# An antibody Fv against the Phe36 and Trp53 face of a RelE/StbE toxin

The binder covered a surface where a loop-rich stretch and a short helical turn adjoin strands, presenting aromatic rings, prolines and histidines with polar residues at the rim. This surface belongs to a RelE/StbE family mRNA interferase, a type II toxin-antitoxin system toxin from the Parcubacteria group. All structures and effects reported here came from a structural model and, though plausible, have not been tested experimentally.

Target sequence: MRFRTHPVFDKEYAKLRAGEKMRFKIRRELFLKEPFHPLLHTHPLQGKYDGYWSINVGGNLRALYKYETSDSIVFSKIGTHHELFGS

Starting Fv: VH: QVQLVESGPEMRKPGESLKISCKTSGYTNTNKWIAWVRQLPGKGLQWMGIIYPGPSITRYHPSVQGHVTMSTDSSLTTAYLQWSSLKASDTGIYYCARNDLEDNRYLAFGSWGQGTLVTVSS VL: DIQLTQSPDSLAVSLGERATINCKSSQSLLYPDNGKNPLAWYQHKSGQPPKLLFFWNEPPNSGVSDRFSGSGSGTDFTLTIDNLQAEDVALYYCQHSYNKQANFGQGTKLEIK

Numbering is sequential along each chain. Binder residues carry the prefix VH or VL, and all others belong to the target.

In the starting design, the first lead, VH Trp33, VH Ile57, VH Arg59 and VL Lys100 surrounded Phe36, while VH Tyr52 lay against Pro44 and Trp53. Loops of VL covered Pro38, and VH Arg105 met His41 and His43. Each variant was built on the current lead and compared with it.

## The Asp50 rim and the Pro38 helix

The paired swaps VH Asn31Asp and VH Tyr52Trp were computed to be strongly unfavorable. VH Asn31 had hydrogen-bonded to Asp50 and VH Tyr52 had rested on Pro44 and Trp53, but the variant could not be placed reliably on the target. Repulsion between neighboring carboxylates and crowding by the larger indole were both possible causes.

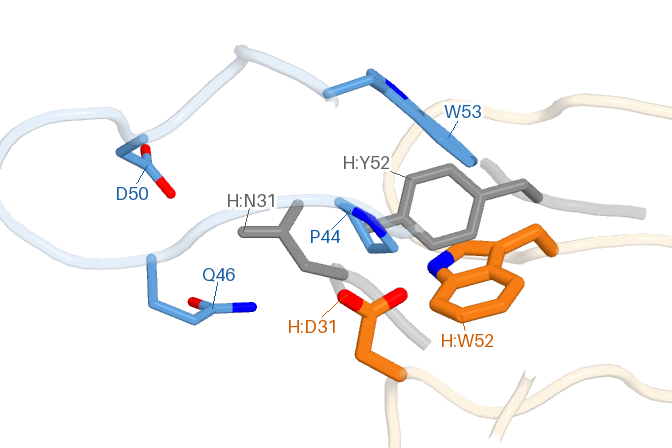
VH Asn31Asp and VH Tyr52Trp near Pro44, Gln46, Asp50 and Trp53, with old side chains in gray, new ones in orange and target residues in blue. These views use one predicted model apiece and draw its polar contacts as dashes; the discussion ignores those that don't recur across predictions.

Combining VL Tyr31Trp with VL Tyr98Phe was computed to be neutral, and the lead was kept. The phenylalanine preserved the contact with Pro38, while the tryptophan left Pro38 to lie against His41 and hydrogen-bond to it. Hydrogen bonds appeared at Gln46 and the Pro44 backbone, but those from VH Arg105 to His41 and from VL Asn99 to the His37 backbone disappeared. Gains and losses apparently balanced.

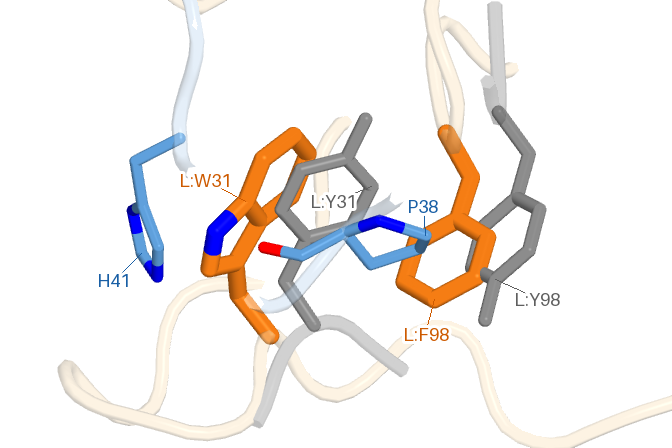
VL Tyr31Trp and VL Tyr98Phe beside Pro38 and His41.

## Phe36, Trp53 and their margins

VH Ile57Leu together with VL Tyr98Trp was computed to be unfavorable. The leucine retained the isoleucine's contacts with Phe36, Tyr67 and Ser70 and also reached Trp53, and the tryptophan stayed on Pro38. VL Asn99 gained a hydrogen bond to the Phe36 backbone. However, VH Arg105 lost its bond to His41 and its contact with His43, and VL Pro32 left Pro38. The altered shapes may have unsettled neighboring loops, though neither swap could be singled out.

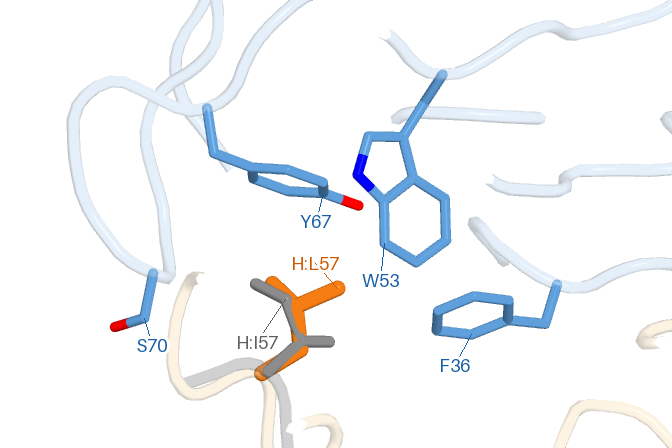
VH Ile57Leu among Phe36, Trp53, Tyr67 and Ser70.

For VH Tyr52Lys with VL Lys100Trp, the computed effect was highly unfavorable. The original residues had covered Pro44 and Trp53, and Phe36, respectively, and the variant had no dependable binding mode. It put a charge on a largely nonpolar patch and a bulky ring beside Phe36, either of which could have been responsible.

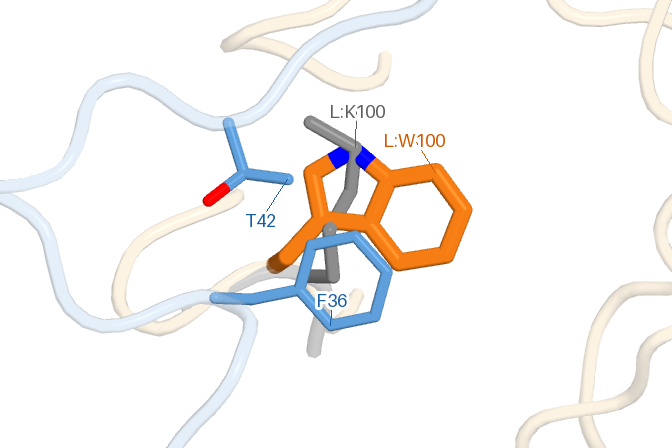
VL Lys100Trp near Phe36 and Thr42, with the variant superimposed on the earlier design's pose.

VH Asn31Ser made essentially no computed difference and was not adopted. The shorter serine gave up the hydrogen bond to Asp50 and found no lasting partner, while VH Thr30 came against Gln46. The bond to Asp50 thus appeared dispensable, as polar contacts that compete with water often are.

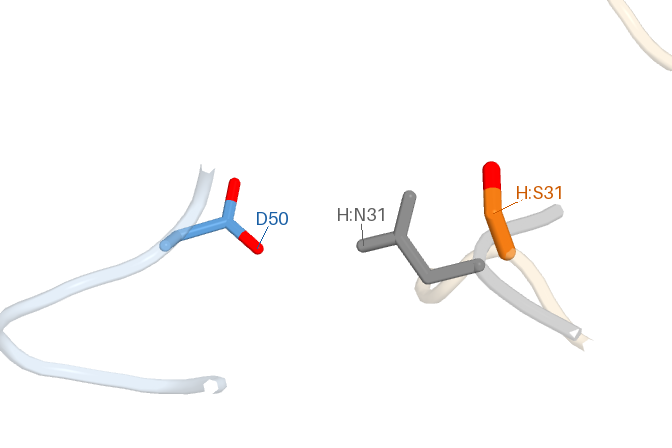
VH Asn31Ser opposite Asp50.

A variant carrying VH Tyr52Val and VH Tyr106Phe was computed to be strongly unfavorable. No reliable complex was obtained. VH Tyr106 had only grazed His41, whereas VH Tyr52 had been seated on Pro44 and Trp53, which a short valine would struggle to span. That made the valine the likelier cause, although the pairing left this unproven.

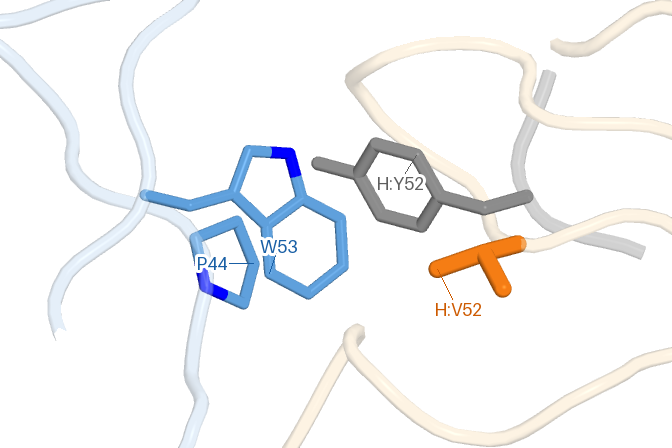
VH Tyr52Val beside Pro44 and Trp53.

On its own, VH Ile57Asn was computed to be very unfavorable. The isoleucine had fitted among Phe36, Tyr67 and Ser70, and with asparagine the Fv no longer had a well-defined position. An amide is costly to bury without hydrogen-bond partners, so this aromatic-lined site probably required a nonpolar side chain.

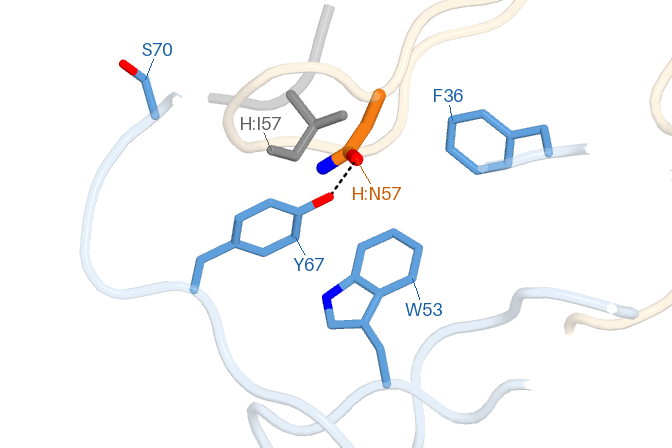
VH Ile57Asn with Phe36, Trp53, Tyr67 and Ser70.

The swap VL Lys100Met was computed to be favorable, and this variant became the current lead. Methionine lay against Phe36 as lysine had, offering a similarly flexible chain without a charge, which likely suited the ring better. The VH Asn31 backbone gained a hydrogen bond to Gln46, and VH Asn104 gained one to the Pro44 backbone. The improvement came despite VH Arg105 losing its bond to His41 and VL Pro32 leaving Pro38 and Leu39.

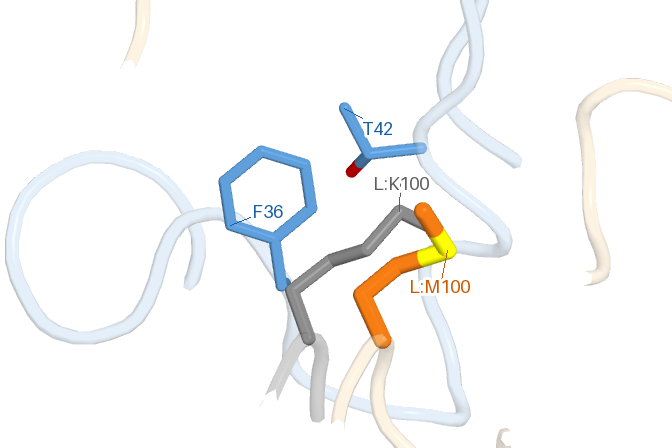
VL Lys100Met next to Phe36 and Thr42.

## His41 and the supporting loops

With VL Asn34Asp the computed effect was favorable, and the swap was carried forward. Both side chains merely brushed His41, but their neighbors changed: VH Tyr106 now rested against His41 and hydrogen-bonded to it, and VL Asp33 bonded to Asn56. The carboxylate may have acted indirectly, by organizing the loops or complementing the nearby histidines.

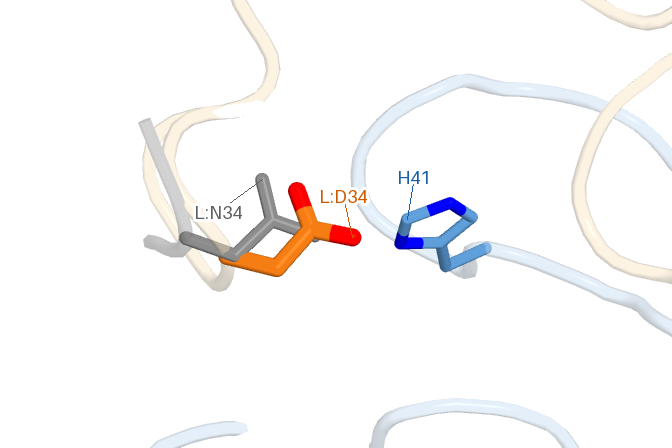
VL Asn34Asp near His41.

Introduced together, VH Ala108Gly and VL Gln101Arg were computed to be favorable, and both entered the lead. Neither position had a persistent contact with the target before or after, and the VH Asn31 backbone lost its bond to Gln46. The contacts did not explain the gain, which could not be assigned to either swap.

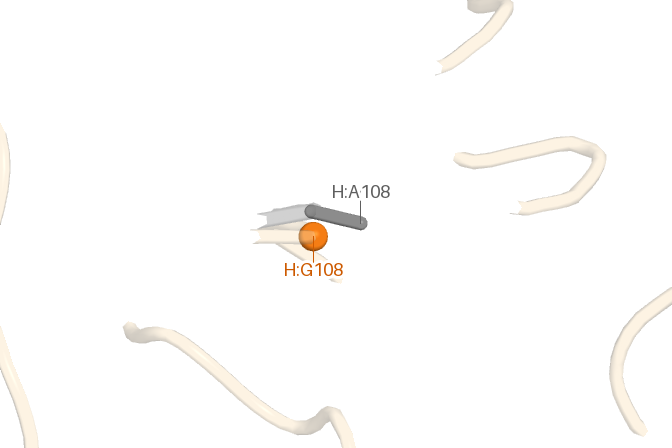
VH Ala108Gly, with no target residue near enough to be drawn.

The reversion VL Asp34Asn was computed to be unfavorable, so the aspartate stayed. The residue itself remained at the fringe of His41, but VH Tyr106 no longer lay against that ring. Since the two side chains are nearly the same size, the result supported a role for the charge.

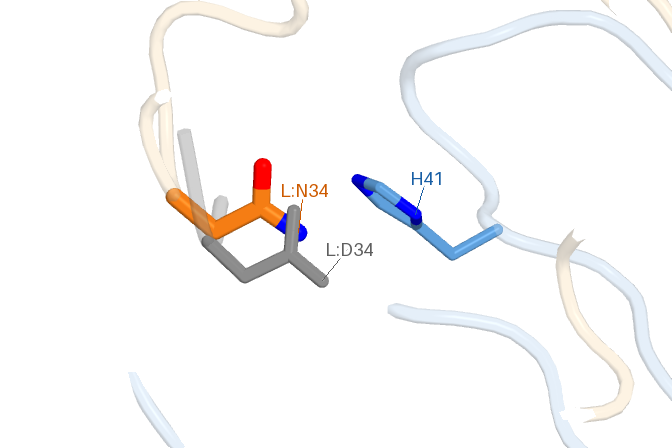
VL Asp34Asn near His41.

## The VH loops facing Trp53 and Asp50

Tested singly, VH Tyr52Lys was computed to be strongly unfavorable. Without the tyrosine on Pro44 and Trp53, no trustworthy pose emerged. A flexible, charged chain probably could not replace a flat ring between a proline and an indole. This swap could by itself have accounted for the earlier result with VL Lys100Trp, leaving that tryptophan's effect unknown.

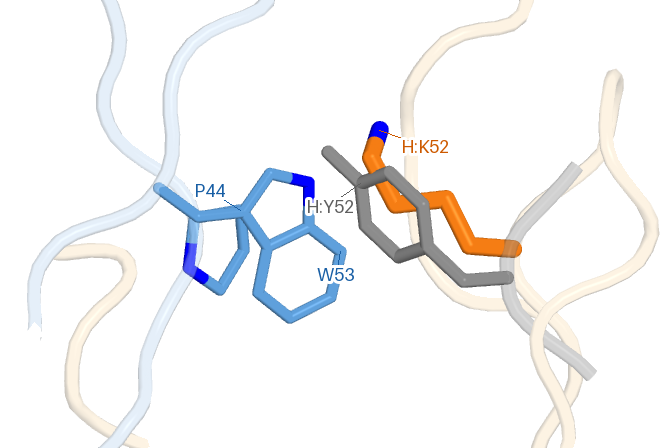
VH Tyr52Lys beside Pro44 and Trp53.

VH Asn29His was computed to be neutral and was not retained. The asparagine had been in marginal contact with Gln46, and the histidine made no sustained contact. VH Asn31 lost its hydrogen bond to Asp50, again suggesting that this rim contributed little.

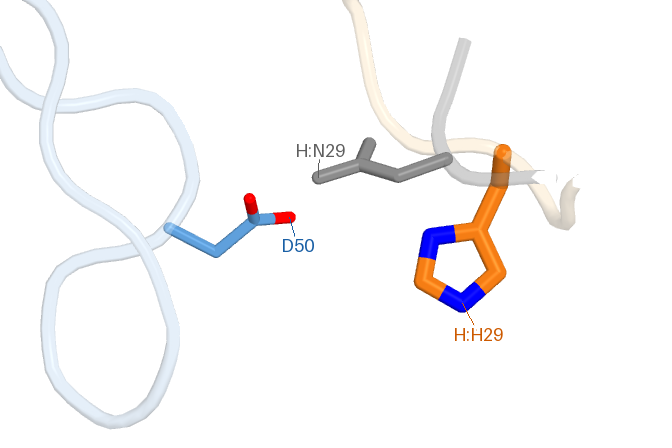
VH Asn29His and Asp50, with the earlier binder superimposed on the new pose.

The combination of VH Trp33Lys and VH Tyr52Leu was computed to be highly unfavorable. The tryptophan had covered Phe36 and Trp53, whereas lysine scarcely reached Phe36. The leucine touched both rings but gave up Pro44, and the Fv shifted. VH Pro55 met Trp53, and VH Arg105 met Pro38 and bonded to His41, but contacts from VH Asn31 to Asp50, VH Ile57 to Ser70 and VH Arg59 to Phe36 were lost. The new contacts apparently could not compensate for removing both aromatic side chains.

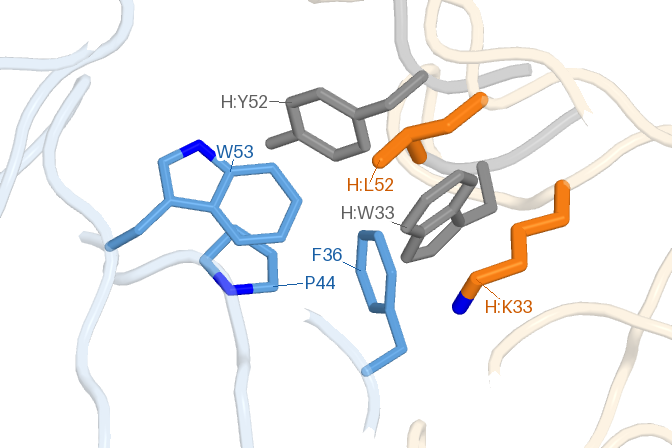
VH Trp33Lys and VH Tyr52Leu with Phe36, Pro44 and Trp53.

## From Pro38 to His43

For VL Tyr31Gln, the computed outcome was unfavorable. In the current lead, the tyrosine lay against both Pro38 and His41. Glutamine kept the His41 contact and hydrogen-bonded to it and to the Pro38 backbone, but no longer covered the proline. Because tryptophan had been tolerated in a paired variant while also leaving Pro38, a broad aromatic face may have mattered more than that particular contact or added hydrogen bonds.

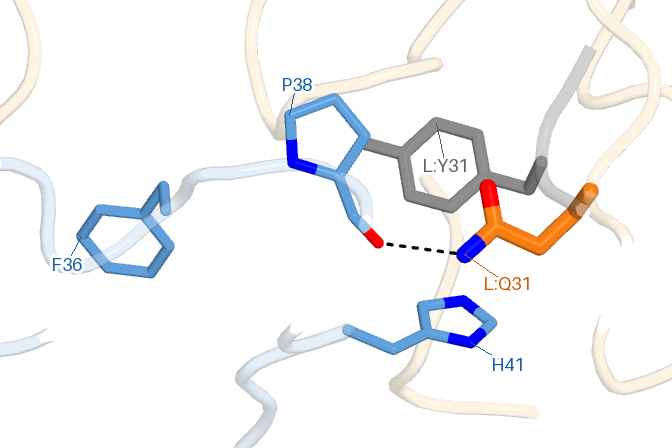
VL Tyr31Gln near Phe36, Pro38 and His41.

VH Arg105Gln was computed to have little effect, and the arginine was kept. Glutamine preserved the contacts with His41 and His43, and its backbone hydrogen-bonded to His41. Meanwhile, the bonds from VH Asn104 to the Pro44 backbone and from VH Tyr106 to His41 were lost. A positive charge did not seem necessary here.

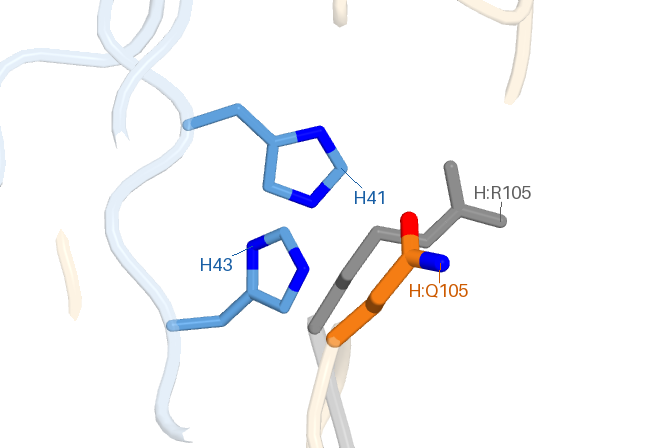
VH Arg105Gln against His41 and His43.

The swap VL Asp34Pro was computed to be unfavorable and left the lead unchanged. Proline lost the aspartate's glancing contact with His41. VH Tyr106 and VL Asp33 both lost their hydrogen bonds to that histidine, and VL Asp33 no longer lay against it. New bonds to Gln46 from VH Asn29 and the VH Asn31 backbone did not make up for this. Like asparagine, proline removed the charge, and its rigidity may also have altered the loop.

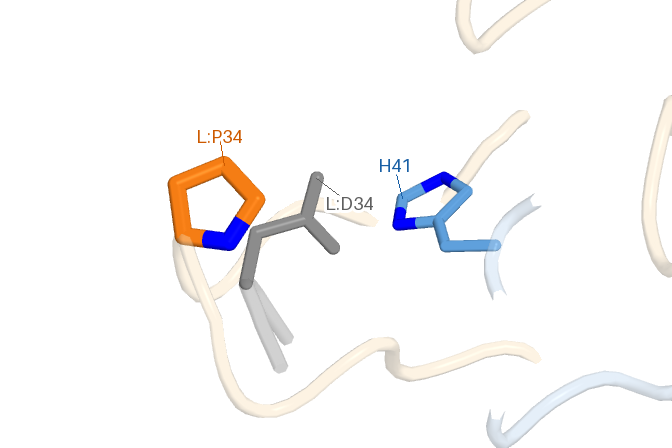
VL Asp34Pro near His41.

## The assembled interface

The best design carried VH Ala108Gly, VL Asn34Asp, VL Lys100Met and VL Gln101Arg. It was computed to be far more favorable than the starting Fv, with a confidently modelled interface.

Final Fv: VH: QVQLVESGPEMRKPGESLKISCKTSGYTNTNKWIAWVRQLPGKGLQWMGIIYPGPSITRYHPSVQGHVTMSTDSSLTTAYLQWSSLKASDTGIYYCARNDLEDNRYLGFGSWGQGTLVTVSS VL: DIQLTQSPDSLAVSLGERATINCKSSQSLLYPDDGKNPLAWYQHKSGQPPKLLFFWNEPPNSGVSDRFSGSGSGTDFTLTIDNLQAEDVALYYCQHSYNMRANFGQGTKLEIK

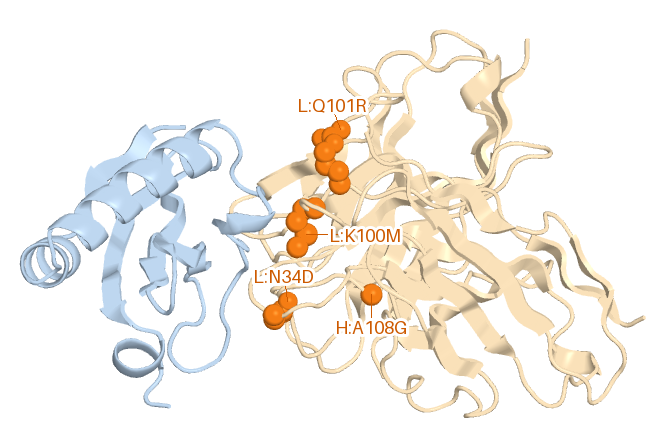
The whole final complex, with the target in pale blue, the binder in pale orange and side chains that differ from the start as orange spheres.

## What the target asks of a binder

The predictions favored aromatic and nonpolar cover over Phe36, Pro44, Trp53 and Tyr67, supplied by VH Trp33, VH Tyr52, VH Ile57 and the uncharged VL Met100. Every variant that replaced VH Tyr52 fared far worse, although only lysine was tested alone, and VH Trp33 was changed only alongside it.

Around Pro38 and His41, the predictions favored aromatic rings at VL positions 31 and 98 and an aspartate at VL position 34, which accompanied the engagement of His41 by VH Tyr106 and VL Asp33. Arginine and glutamine both served at VH position 105. VH Gly108 and VL Arg101 were favored as a pair, without touching the target.

The swaps to avoid, by these predictions, were those that put a charged or polar side chain at VH position 52 or 57, traded the ring at VL position 31 for an amide, or removed the acid at VL position 34. Hydrogen bonds to the Gln46 and Asp50 rim came and went with little bearing on predicted binding, and did not substitute for a well-fitted core.